The surface our binder covered was a mixed one: helices lined with small and charged residues, strands offering aromatic and polar side chains, and loops with a lysine and a glutamate. It belongs to the nonstructural protein of a Microviridae species, a family of small DNA phages, and the binder was an antibody Fv, with one heavy and one light chain. Every structure and every change in binding I describe was computed by a model, not observed at the bench. Whether any of these designs really binds is unknown.

Here is the target sequence: MKYVYSVFDKKAGVYCTPFVSHSDATATRDFRQAVNDPSTQVCKYASDFELFCLGAWDEDVGSLQPTASPVFVVNGMSLQEAS

And the starting antibody, heavy and light: VH: EVQLVESGGGLVQPGGSLRLSCAASGYTFDDKFMHWVRQAPGKGLEWVGMILPFDQWTRFNPNFKDRFTISADTSKNTAYLQMNSLRAEDTAVYYCATIGDYSRSLGYWGQGTLVTVSS VL: DIQMTQSPSSLSASVGDRVTITCKSSQSISYSSGRNTYLAWYQQKPGKAPKLLIYWGSKLESGVPSRFSGSGSGTDFTLTISSLQPEDFATYYCQQILKAPFTFGQGTKVEIK

Here is the predicted structure of the unmutated complex.
């Protein structure tokens, strides 16, 4: 069982292209990497981006099981490291 | 049910060291940030730092970065606060706390462990 | 760092009174009024760990009485107790959860007359 995540862009009012990850922790690690990469828009505007879980992906049967609504995981600003 | 139990508090002399433990149960320890918060006697709450146990990633209140470290042992579902070069002003109750799944705020707290730094 | 300033530092009120506690952040911790607000409120009784009351500025934690409510946006936030009860005698803290260090307000002690 894996899970489907997306980063919500609060200024654009849209969810970015979703991605699959093993858990909230692995999705958070990937999001944290983007938030701290100076070449990304997520790094430049970290307060505008939030990570959400959208549902489960059962890879054994090819079943997508969405949540009733997106579930907040973490905001970009909280993961941004000060230099 | 989520349970957090701090231990390792006690009396220590200035300049000494102490390691606090936070034993966690009732949830997936690896997946949630664990926070340390302290409260000096008669004073307010002060955020010390946090760790994501999955990959040991930490953030600290700058006031403590050089003297305190946070670690976790995922095989024991236990977080640690290592405190070095202790001062009298470090006298406080130390809490561990973790986030609620929905709230993403400090929804679960331990009972705290008292650290007293004095001669 | 984001500074959180609570007022008042203490207050005395009678059972049944409406009590209002304010919390001000040194910079915005909200992007829309009452939504996506990175603010939590905690209650703490003597000798006990803090207890989460309100999250995301206005959401009531499970098991918390409905007389507690949170409001505000941007930099100005309010915790309201609509009808103070004897068990509400405690110290209340706000906390910003936008960015580290995740600072608390200095606390507001509520005393019953």
């Amino acid at each position: 069982m894996k899970y489907v995540y997306s980063v919500f862009d609060k200024k654009a009012g849209v969810y970015c292209t979703p991605f699959v990850s093993h858990s909230d922790a692995t999705a958070t690690r990937d999001f944290r990497q983007a938030v701290n990469d100076p070449s990304t828009q997520v790094c430049k505007y970290a307060s505008d981006f939030e990570l959400f879980c959208l549902g489960a992906w059962d890879e054994d049967v090819g079943s997508l099981q969405p949540t009733a609504s997106p579930v907040f995981v973490v905001n970009g600003m909280s993961l941004q490291e000060a230099s | 049910e989520v349970q957090l139990v701090e231990s390792g508090g006690g009396l220590v002399q200035p300049g000494g060291s102490l390691r606090l433990s936070c034993a966690a149960s009732g949830y997936t320890f690896d997946d949630k940030f664990m926070h340390w918060v302290r409260q000096a006697p008669g004073k307010g709450l002060e955020w010390v730092g946090m760790i994501l146990p999955f990959d040991q990633w930490t953030r600290f209140n700058p006031n403590f970065k050089d003297r305190f470290t946070i670690s976790a042992d995922t095989s024991k579902n236990t977080a640690y606060l290592q405190m070095n070069s202790l001062r009298a002003e470090d006298t406080a109750v130390y809490y561990c706390a973790t986030i609620g799944d929905y709230s993403r705020s400090l929804g679960y707290w331990g009972q705290g462990t008292l650290v007293t730094v004095s001669s | 760092d984001i500074q959180m300033t609570q007022s008042p530092s203490s207050l005395s009120a009678s059972v049944g009174d409406r009590v209002t506690i304010t919390c001000k952040s040194s910079q915005s911790i909200s992007y829309s009024s009452g939504r996506n607000t990175y603010l939590a409120w905690y209650q703490q009784k003597p000798g006990k760990a803090p207890k989460l009351l309100i999250y995301w500025g206005s959401k009531l934690e499970s098991g918390v009485p409905s007389r507690f409510s949170g409001s505000g946006s941007g930099t100005d936030f309010t915790l309201t107790i609509s009808s103070l009860q004897p068990e509400d005698f405690a110290t209340y803290y706000c906390q910003q959860i936008l960015k580290a260090p995740f600072t608390f307000g200095q606390g507001t002690k509520v005393e019953i007359k």

Residue numbers simply count along each chain. In the starting model, heavy Phe33, Leu52, Phe54, Asp55 and Trp57 covered the target's helices around Ala25, Thr28, Arg32 and Leu79. Heavy Arg104 paired with target Asp24, while the light chain reached target Glu50, Phe72, Asn75 and Met77.

The first mutant combined heavy Leu52Thr with light Phe102Trp. Under this pair, interaction with the target was predicted to be strongly disfavoured. Leu52, in the second heavy loop, had packed on target Thr28, and Phe102, in the third light loop, on target Ser78. The model could not place the mutant reliably, so its new contacts are unknown. Threonine offers less greasy surface than leucine, which may have mattered, but the two changes can't be separated. The starting design remained the running best.

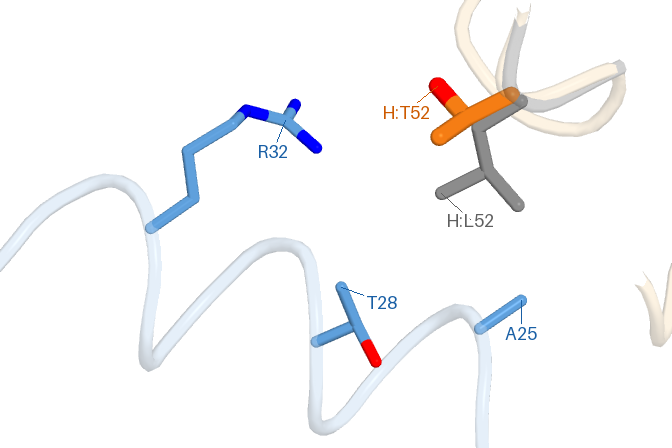
Heavy Leu52Thr, with the old side chain in gray, the new one in orange and target Ala25, Thr28 and Arg32 in blue, laid onto the earlier design's pose. Throughout, dashed lines are the polar contacts of just the one model drawn; the text goes by what most predictions agree on, which may be fewer bonds.

Next came heavy Asp31Met with light Tyr38Glu. The binder bearing both was predicted to engage the target far less tightly than the running best did. Asp31, in the first heavy loop, had only skimmed target Ser23 and Ala25. Tyr38, in the first light loop, had hydrogen-bonded to target Glu50 and packed on Phe72 and Asn75. No trustworthy pose came back. A glutamate facing Glu50 would set like charges against each other, a plausible part of the loss. Neither change was kept.

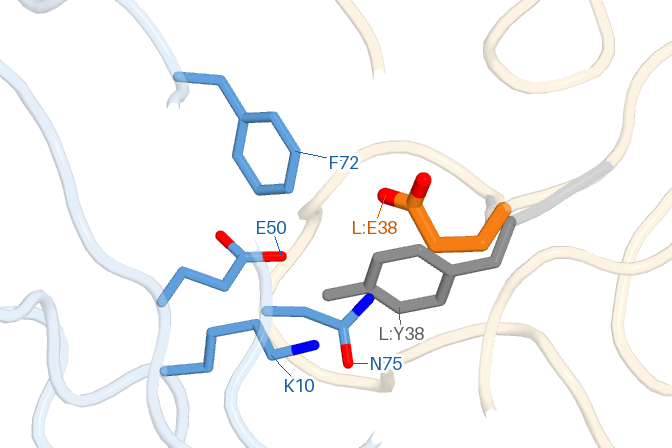
Light Tyr38Glu near target Lys10, Glu50, Phe72 and Asn75, laid onto the earlier design's pose.

The third mutant carried heavy Arg59Glu and light Ile97Lys. With them, the modelled association with the target seemed to deteriorate badly. Arg59, in the second heavy loop, had used its side chain to hydrogen-bond to the backbone of target Gln80; Ile97, in the third light loop, had made slight contact with Asn75. The model was unsure where the mutant sat. Glutamate reverses arginine's charge close to target Glu81, so repulsion is a fair guess, though lysine 97 may share the blame. The running best was unchanged.

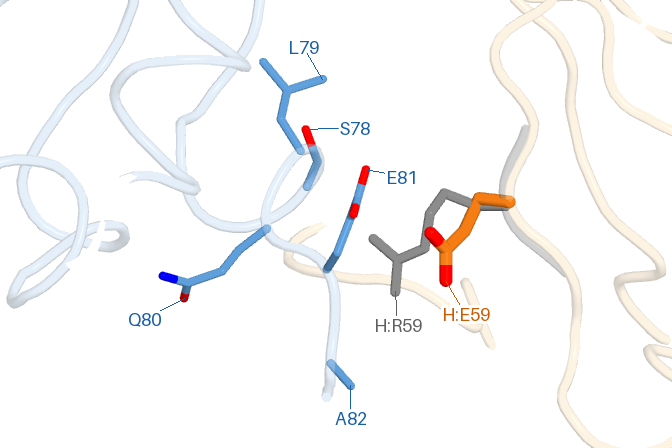
Heavy Arg59Glu near target Ser78, Leu79, Gln80, Glu81 and Ala82, laid onto the earlier design's pose.

Then a single change, light Leu98Phe. When it was made, predicted binding to the target went up. Leu98, in the third light loop, had packed on target Met77. Phe98 kept that contact, added Ser47, and its backbone formed a hydrogen bond to Asn75. The larger aromatic ring probably covered more of the methionine. Phe98 was carried forward in the new running best.

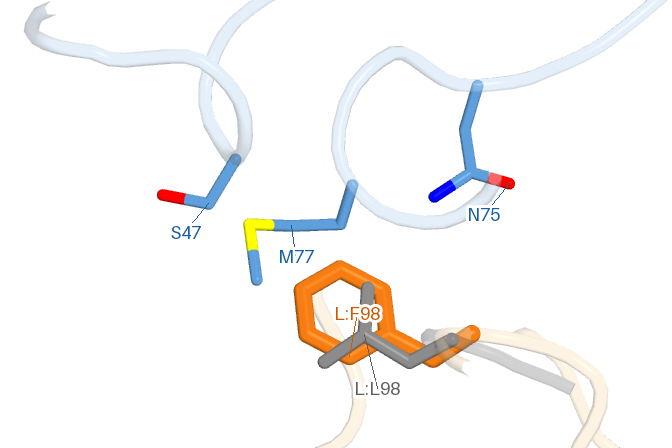
Light Leu98Phe beside target Ser47, Asn75 and Met77.

On that background came heavy Trp57Ala with light Trp56Ile. Under this double mutant, interaction with the target was predicted to be strongly disfavoured. Heavy Trp57, in the second loop, had lain on target Arg32 and Leu79 and hydrogen-bonded to Glu81. Light Trp56, also in a second loop, had covered Phe72. The mutant's pose was too uncertain to read. Alanine cannot replace either the broad ring or the side-chain hydrogen bond, but isoleucine 56 could have contributed too. Both tryptophans stayed.

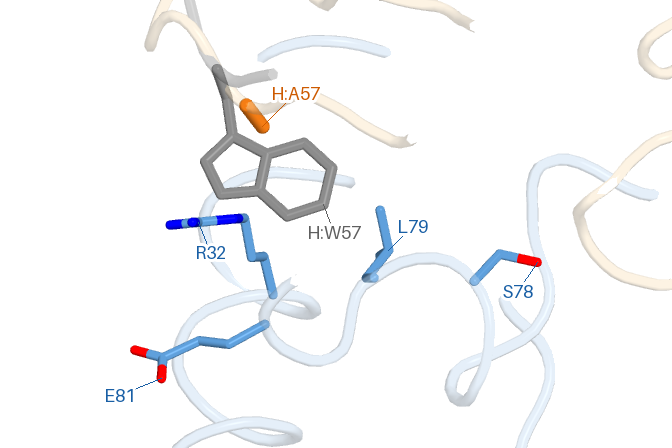
Heavy Trp57Ala near target Arg32, Ser78, Leu79 and Glu81.

Heavy Leu52Tyr was tested alone. This binder was predicted to engage the target less tightly than the running best did. Tyr52 still packed on target Thr28 and added Ala25, and neighbouring heavy Trp57 gained contact with Glu81. So the contacts, if anything, grew, and they don't explain the loss. Leu52 was retained.

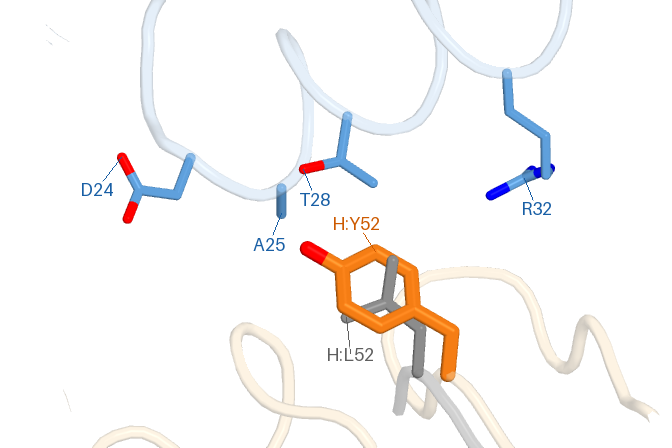
Heavy Leu52Tyr near target Asp24, Ala25, Thr28 and Arg32.

The next mutant changed two neighbours in the first heavy loop, Asp30Ser and Asp31Ser. With both, the expected association seemed to deteriorate greatly. The aspartates had made only light contact, Asp30 with target Ala25 and Asp31 with Ser23 and Ala25. The mutant could not be positioned with confidence. Serine removes two negative charges, which may have counted near a surface containing Arg29 and Arg32, but such slight contacts don't account for so large a drop. The aspartates were kept.

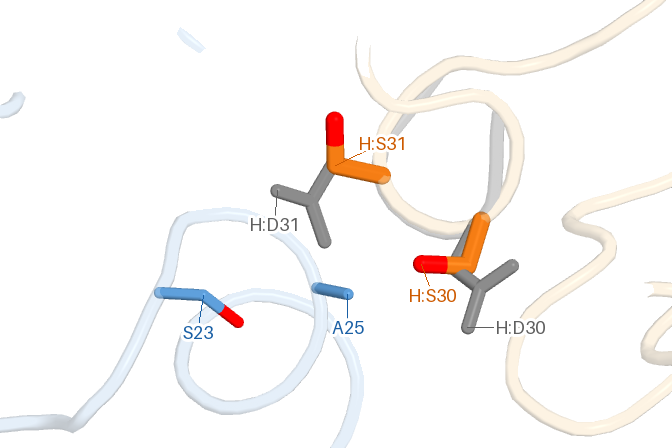
Heavy Asp30Ser and Asp31Ser near target Ser23 and Ala25, laid onto the earlier design's pose.

Heavy Arg59Ala was then paired with light Ser32Asp. With these changes, predicted binding to the target went down, though less drastically. Arg59 had been hydrogen-bonding to the backbone of target Ser78 and Gln80; Ala59 held no lasting contact. Light Ser32, in the first loop, had brushed Phe8, Lys10 and Glu50, and Asp32 lost even that. Heavy Phe33 picked up packing on Thr28. Alanine has no polar side-chain group to make those hydrogen bonds, a likely cost, but one shared with Asp32. The running best stood.

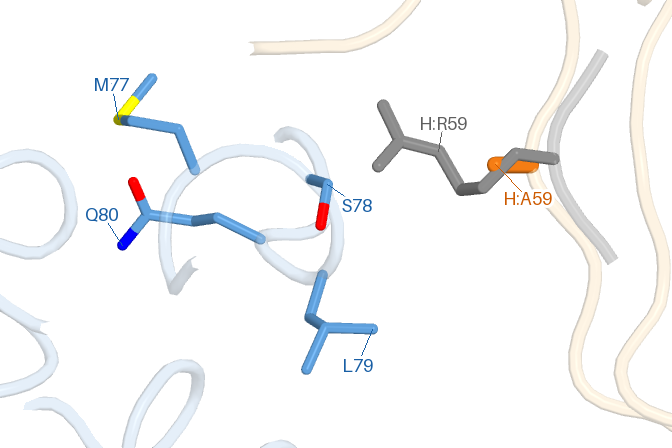
Heavy Arg59Ala near target Met77, Ser78, Leu79 and Gln80.

Two changes in the third heavy loop followed, Ile99Thr and Arg104Asn. Under this mutant, interaction with the target was predicted to be favoured. Residue 99 had no steady contact before or after. Arg104 had made a salt bridge to target Asp24, hydrogen-bonded to the backbone of Phe72 and packed on Phe72; Asn104 kept the packing and hydrogen-bonded to Asn75 instead. Heavy Asp31 now packed on Asp24 and hydrogen-bonded to the backbone of Ala25, while Phe33 reached Leu79. Heavy Tyr102 let go of Val71, and light Tyr38 of Phe72. Perhaps the polar match with Asn75 and the rearranged first loop outweighed the lost salt bridge, but the pair shares the credit. Thr99 and Asn104 joined the running best.

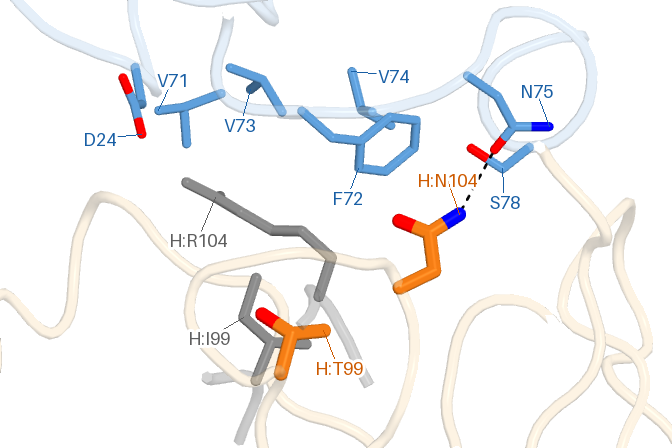
Heavy Ile99Thr and Arg104Asn near target Asp24, Val71, Phe72, Val73, Val74, Asn75 and Ser78.

Heavy Asp55Glu was a small change on paper, one extra carbon with the same charge. Yet this binder was predicted to engage the target far less tightly than the running best did. Glu55, in the second heavy loop, kept the salt bridge to target Arg32 and even packed on Arg29. Light Tyr38 regained Phe72, but heavy Asp31 lost its hydrogen bond to Ala25. That one lost bond hardly explains the size of the drop; the longer side chain may simply fit less well. Asp55 stayed.

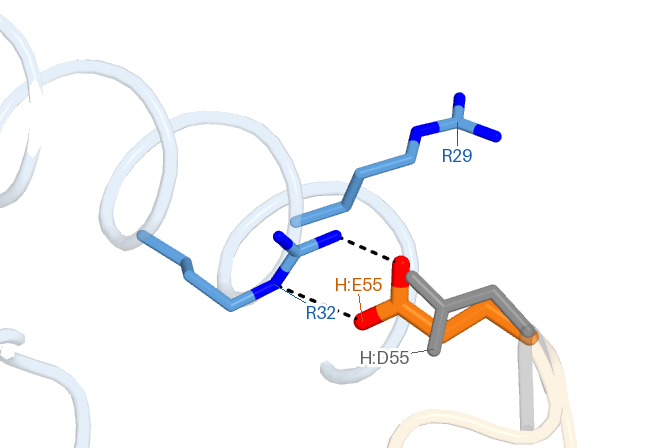
Heavy Asp55Glu near target Arg29 and Arg32.

Heavy Leu52Lys came with heavy Asp101Gly. Together they made the modelled association seem to deteriorate sharply. Leu52 had packed on target Thr28, and Asp101, in the third loop, had just touched Val71 and Phe72. No dependable placement emerged. Lysine would bring positive charge near target Arg29 and Arg32, a plausible penalty, though glycine 101 was changed as well. Neither was adopted.

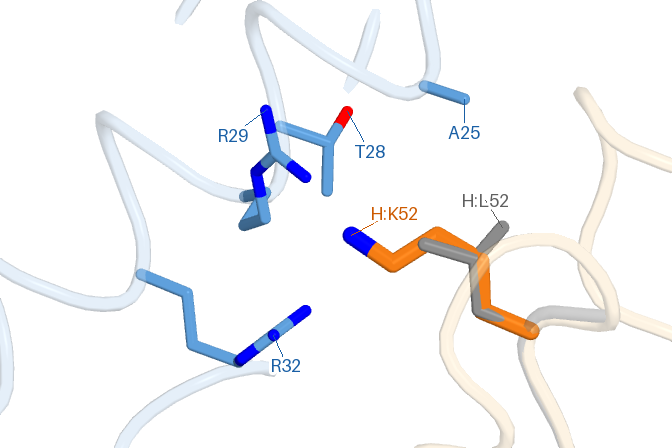
Heavy Leu52Lys near target Ala25, Thr28, Arg29 and Arg32, laid onto the earlier design's pose.

Position 52 came up again in heavy Leu52Pro with heavy Arg59Lys. With both, predicted binding to the target went down by a large margin. The leucine's packing on Thr28 and the arginine's hydrogen bonds to the backbone of Ser78 and Gln80 were both at stake, and the mutant's pose was unclear. Proline is rigid and could have disturbed the loop; how much lysine 59 mattered can't be told. Both original residues remained.

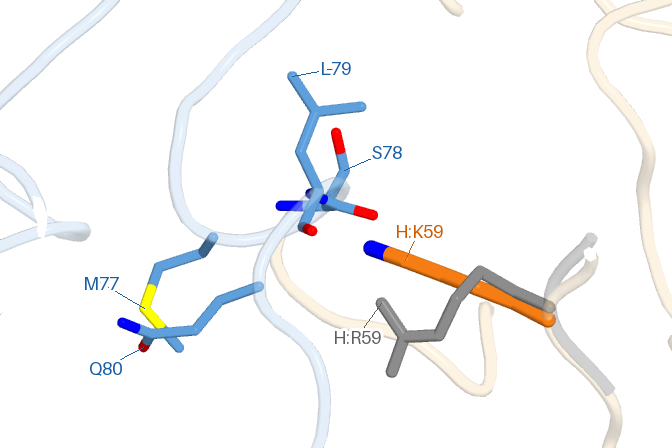
Heavy Arg59Lys near target Met77, Ser78, Leu79 and Gln80, laid onto the earlier design's pose.

Heavy Asp55Glu then returned, this time with heavy Asp101Glu. Under this variant, interaction with the target was again predicted to be strongly disfavoured. Glu55 once more held Arg32 and packed on Arg29, and Glu101 still touched Val71 but no longer Phe72. The contacts don't explain the loss, but it matches what Asp55Glu did alone. The running best did not move.

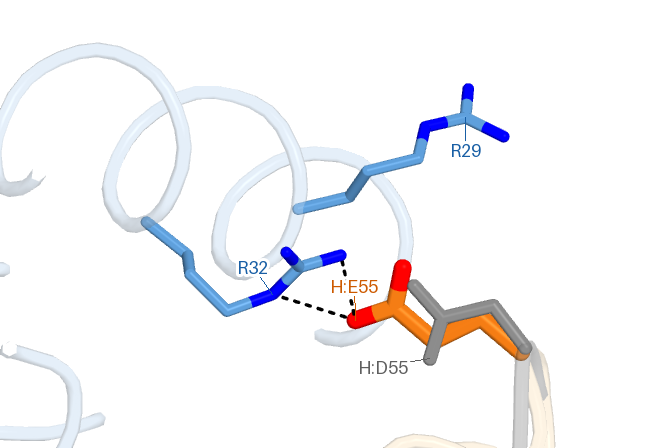
Heavy Asp55Glu, from the mutant also carrying Asp101Glu, near target Arg29 and Arg32.

Light Tyr38Thr was a single change. The binder bearing it was predicted to engage the target far less tightly than the running best did. Tyr38 had hydrogen-bonded to target Lys10 and Glu50 and packed on Asn75. The threonine version had no reliable pose. Threonine is smaller and has no aromatic ring, so it probably could not span the same contacts. Tyr38 was kept.

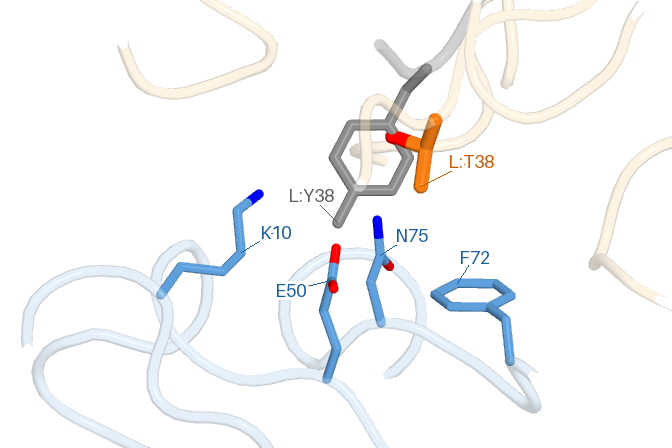
Light Tyr38Thr near target Lys10, Glu50, Phe72 and Asn75.

Heavy Ser103Trp put a large ring into the third heavy loop. With it, the computed association seemed to deteriorate markedly. Ser103 had only grazed target Phe72, and Trp103 did no more. Meanwhile heavy Asp31 lost both its packing on Asp24 and its hydrogen bond to Ala25. The added bulk may have disturbed the fit without earning contact of its own. Serine stayed.

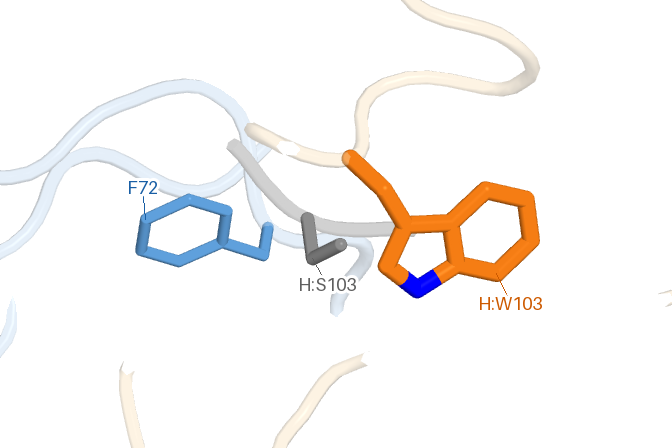
Heavy Ser103Trp beside target Phe72.

Light Tyr31Ser was combined with light Ile97Val. With the pair in place, predicted binding to the target stayed about where it was. Tyr31, in the first light loop, had packed on target Lys10 and Lys11; Ser31 kept only Lys10. Val97 touched Asn75 as lightly as isoleucine had. Tyrosine's extra contact with Lys11 was apparently worth little. The pair was not carried forward.

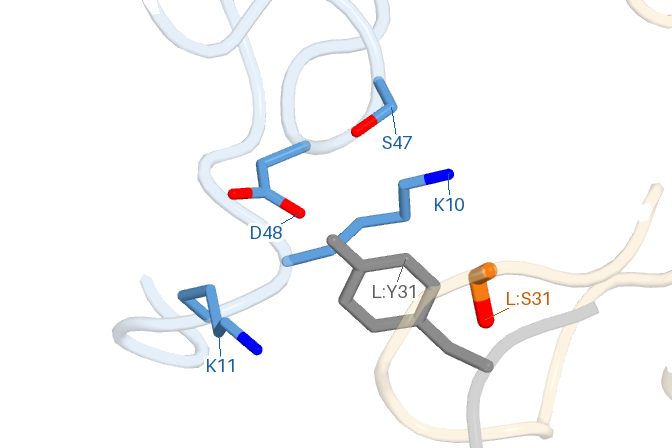
Light Tyr31Ser near target Lys10, Lys11, Ser47 and Asp48.

Light Tyr31Thr came with light Phe98Ser. Under this mutant, interaction with the target was predicted to be disfavoured. Thr31 kept Lys10 but not Lys11. Ser98 gave up packing on Ser47 and Met77, though its backbone still bonded to Asn75 and now to the backbone of Ser78. Heavy Phe33 gained Thr28, and heavy Asp31 lost its bond to Ala25. Serine is too small and polar to cover a methionine well, a likely factor, though the changes came together. Tyr31 and Phe98 remained.

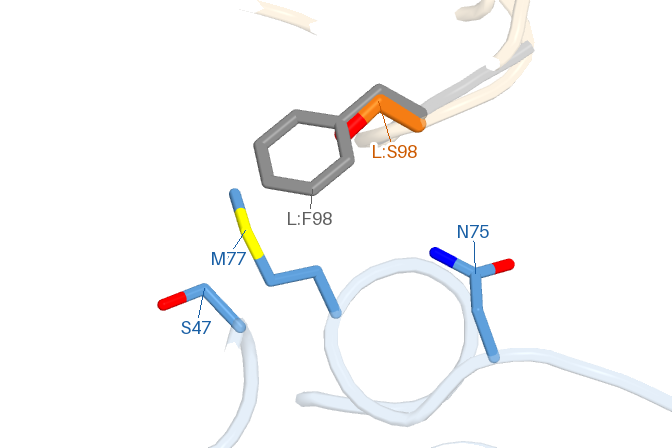
Light Phe98Ser near target Ser47, Asn75 and Met77.

Light Tyr31Arg was made with light Ile97Val. This binder was predicted to engage the target more tightly than the running best did. Arg31 left the two lysines and formed a salt bridge with target Glu50, opposite charges meeting. Heavy Tyr102 packed on Val71 again, while light Tyr38 lost its hydrogen bond to Lys10. Val97 had also been present beside Ser31, where binding held level, so the difference points to the arginine. Arg31 and Val97 entered the running best.

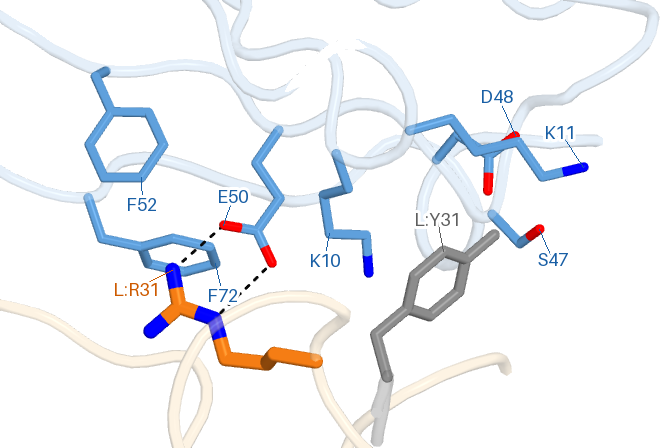
Light Tyr31Arg near target Lys10, Lys11, Ser47, Asp48, Glu50, Phe52 and Phe72.

That was the best design overall, with light Arg31, Val97 and Phe98 and heavy Thr99 and Asn104. It was predicted to bind far more tightly than the starting antibody: VH: EVQLVESGGGLVQPGGSLRLSCAASGYTFDDKFMHWVRQAPGKGLEWVGMILPFDQWTRFNPNFKDRFTISADTSKNTAYLQMNSLRAEDTAVYYCATTGDYSNSLGYWGQGTLVTVSS VL: DIQMTQSPSSLSASVGDRVTITCKSSQSISRSSGRNTYLAWYQQKPGKAPKLLIYWGSKLESGVPSRFSGSGSGTDFTLTISSLQPEDFATYYCQQVFKAPFTFGQGTKVEIK

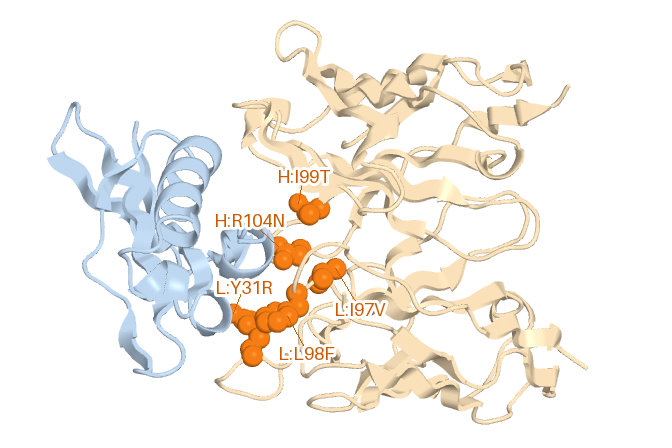
The whole final complex, with the target in pale blue, the binder in pale orange and the side chains that differ from the start as orange spheres.

So what did this target want, as far as the predictions go? Over the helices, they favored a compact greasy residue at heavy 52: leucine outdid threonine, tyrosine, lysine and proline, although only tyrosine was tested alone. At heavy 55 they favored aspartate facing Arg32, and glutamate lost even with the salt bridge intact, so charge alone was not enough. Heavy Trp57 and Arg59 looked worth keeping, one for its broad ring and hydrogen bond, the other for reaching the target's backbone; their replacements always came with a second change, so that advice is softer. The same caution covers heavy Asp31, and Asn104, which arrived with Thr99.

On the light chain, the predictions favored an aromatic residue at 98 to cover Met77, tyrosine at 38 to reach Glu50 and Asn75, and a positive charge at 31 to meet Glu50. They advised against negative charge at light 38, against bulk at heavy 103, and against judging a change by its contact list alone, since heavy Leu52Tyr and Asp55Glu kept their main contacts and were still predicted to bind less well.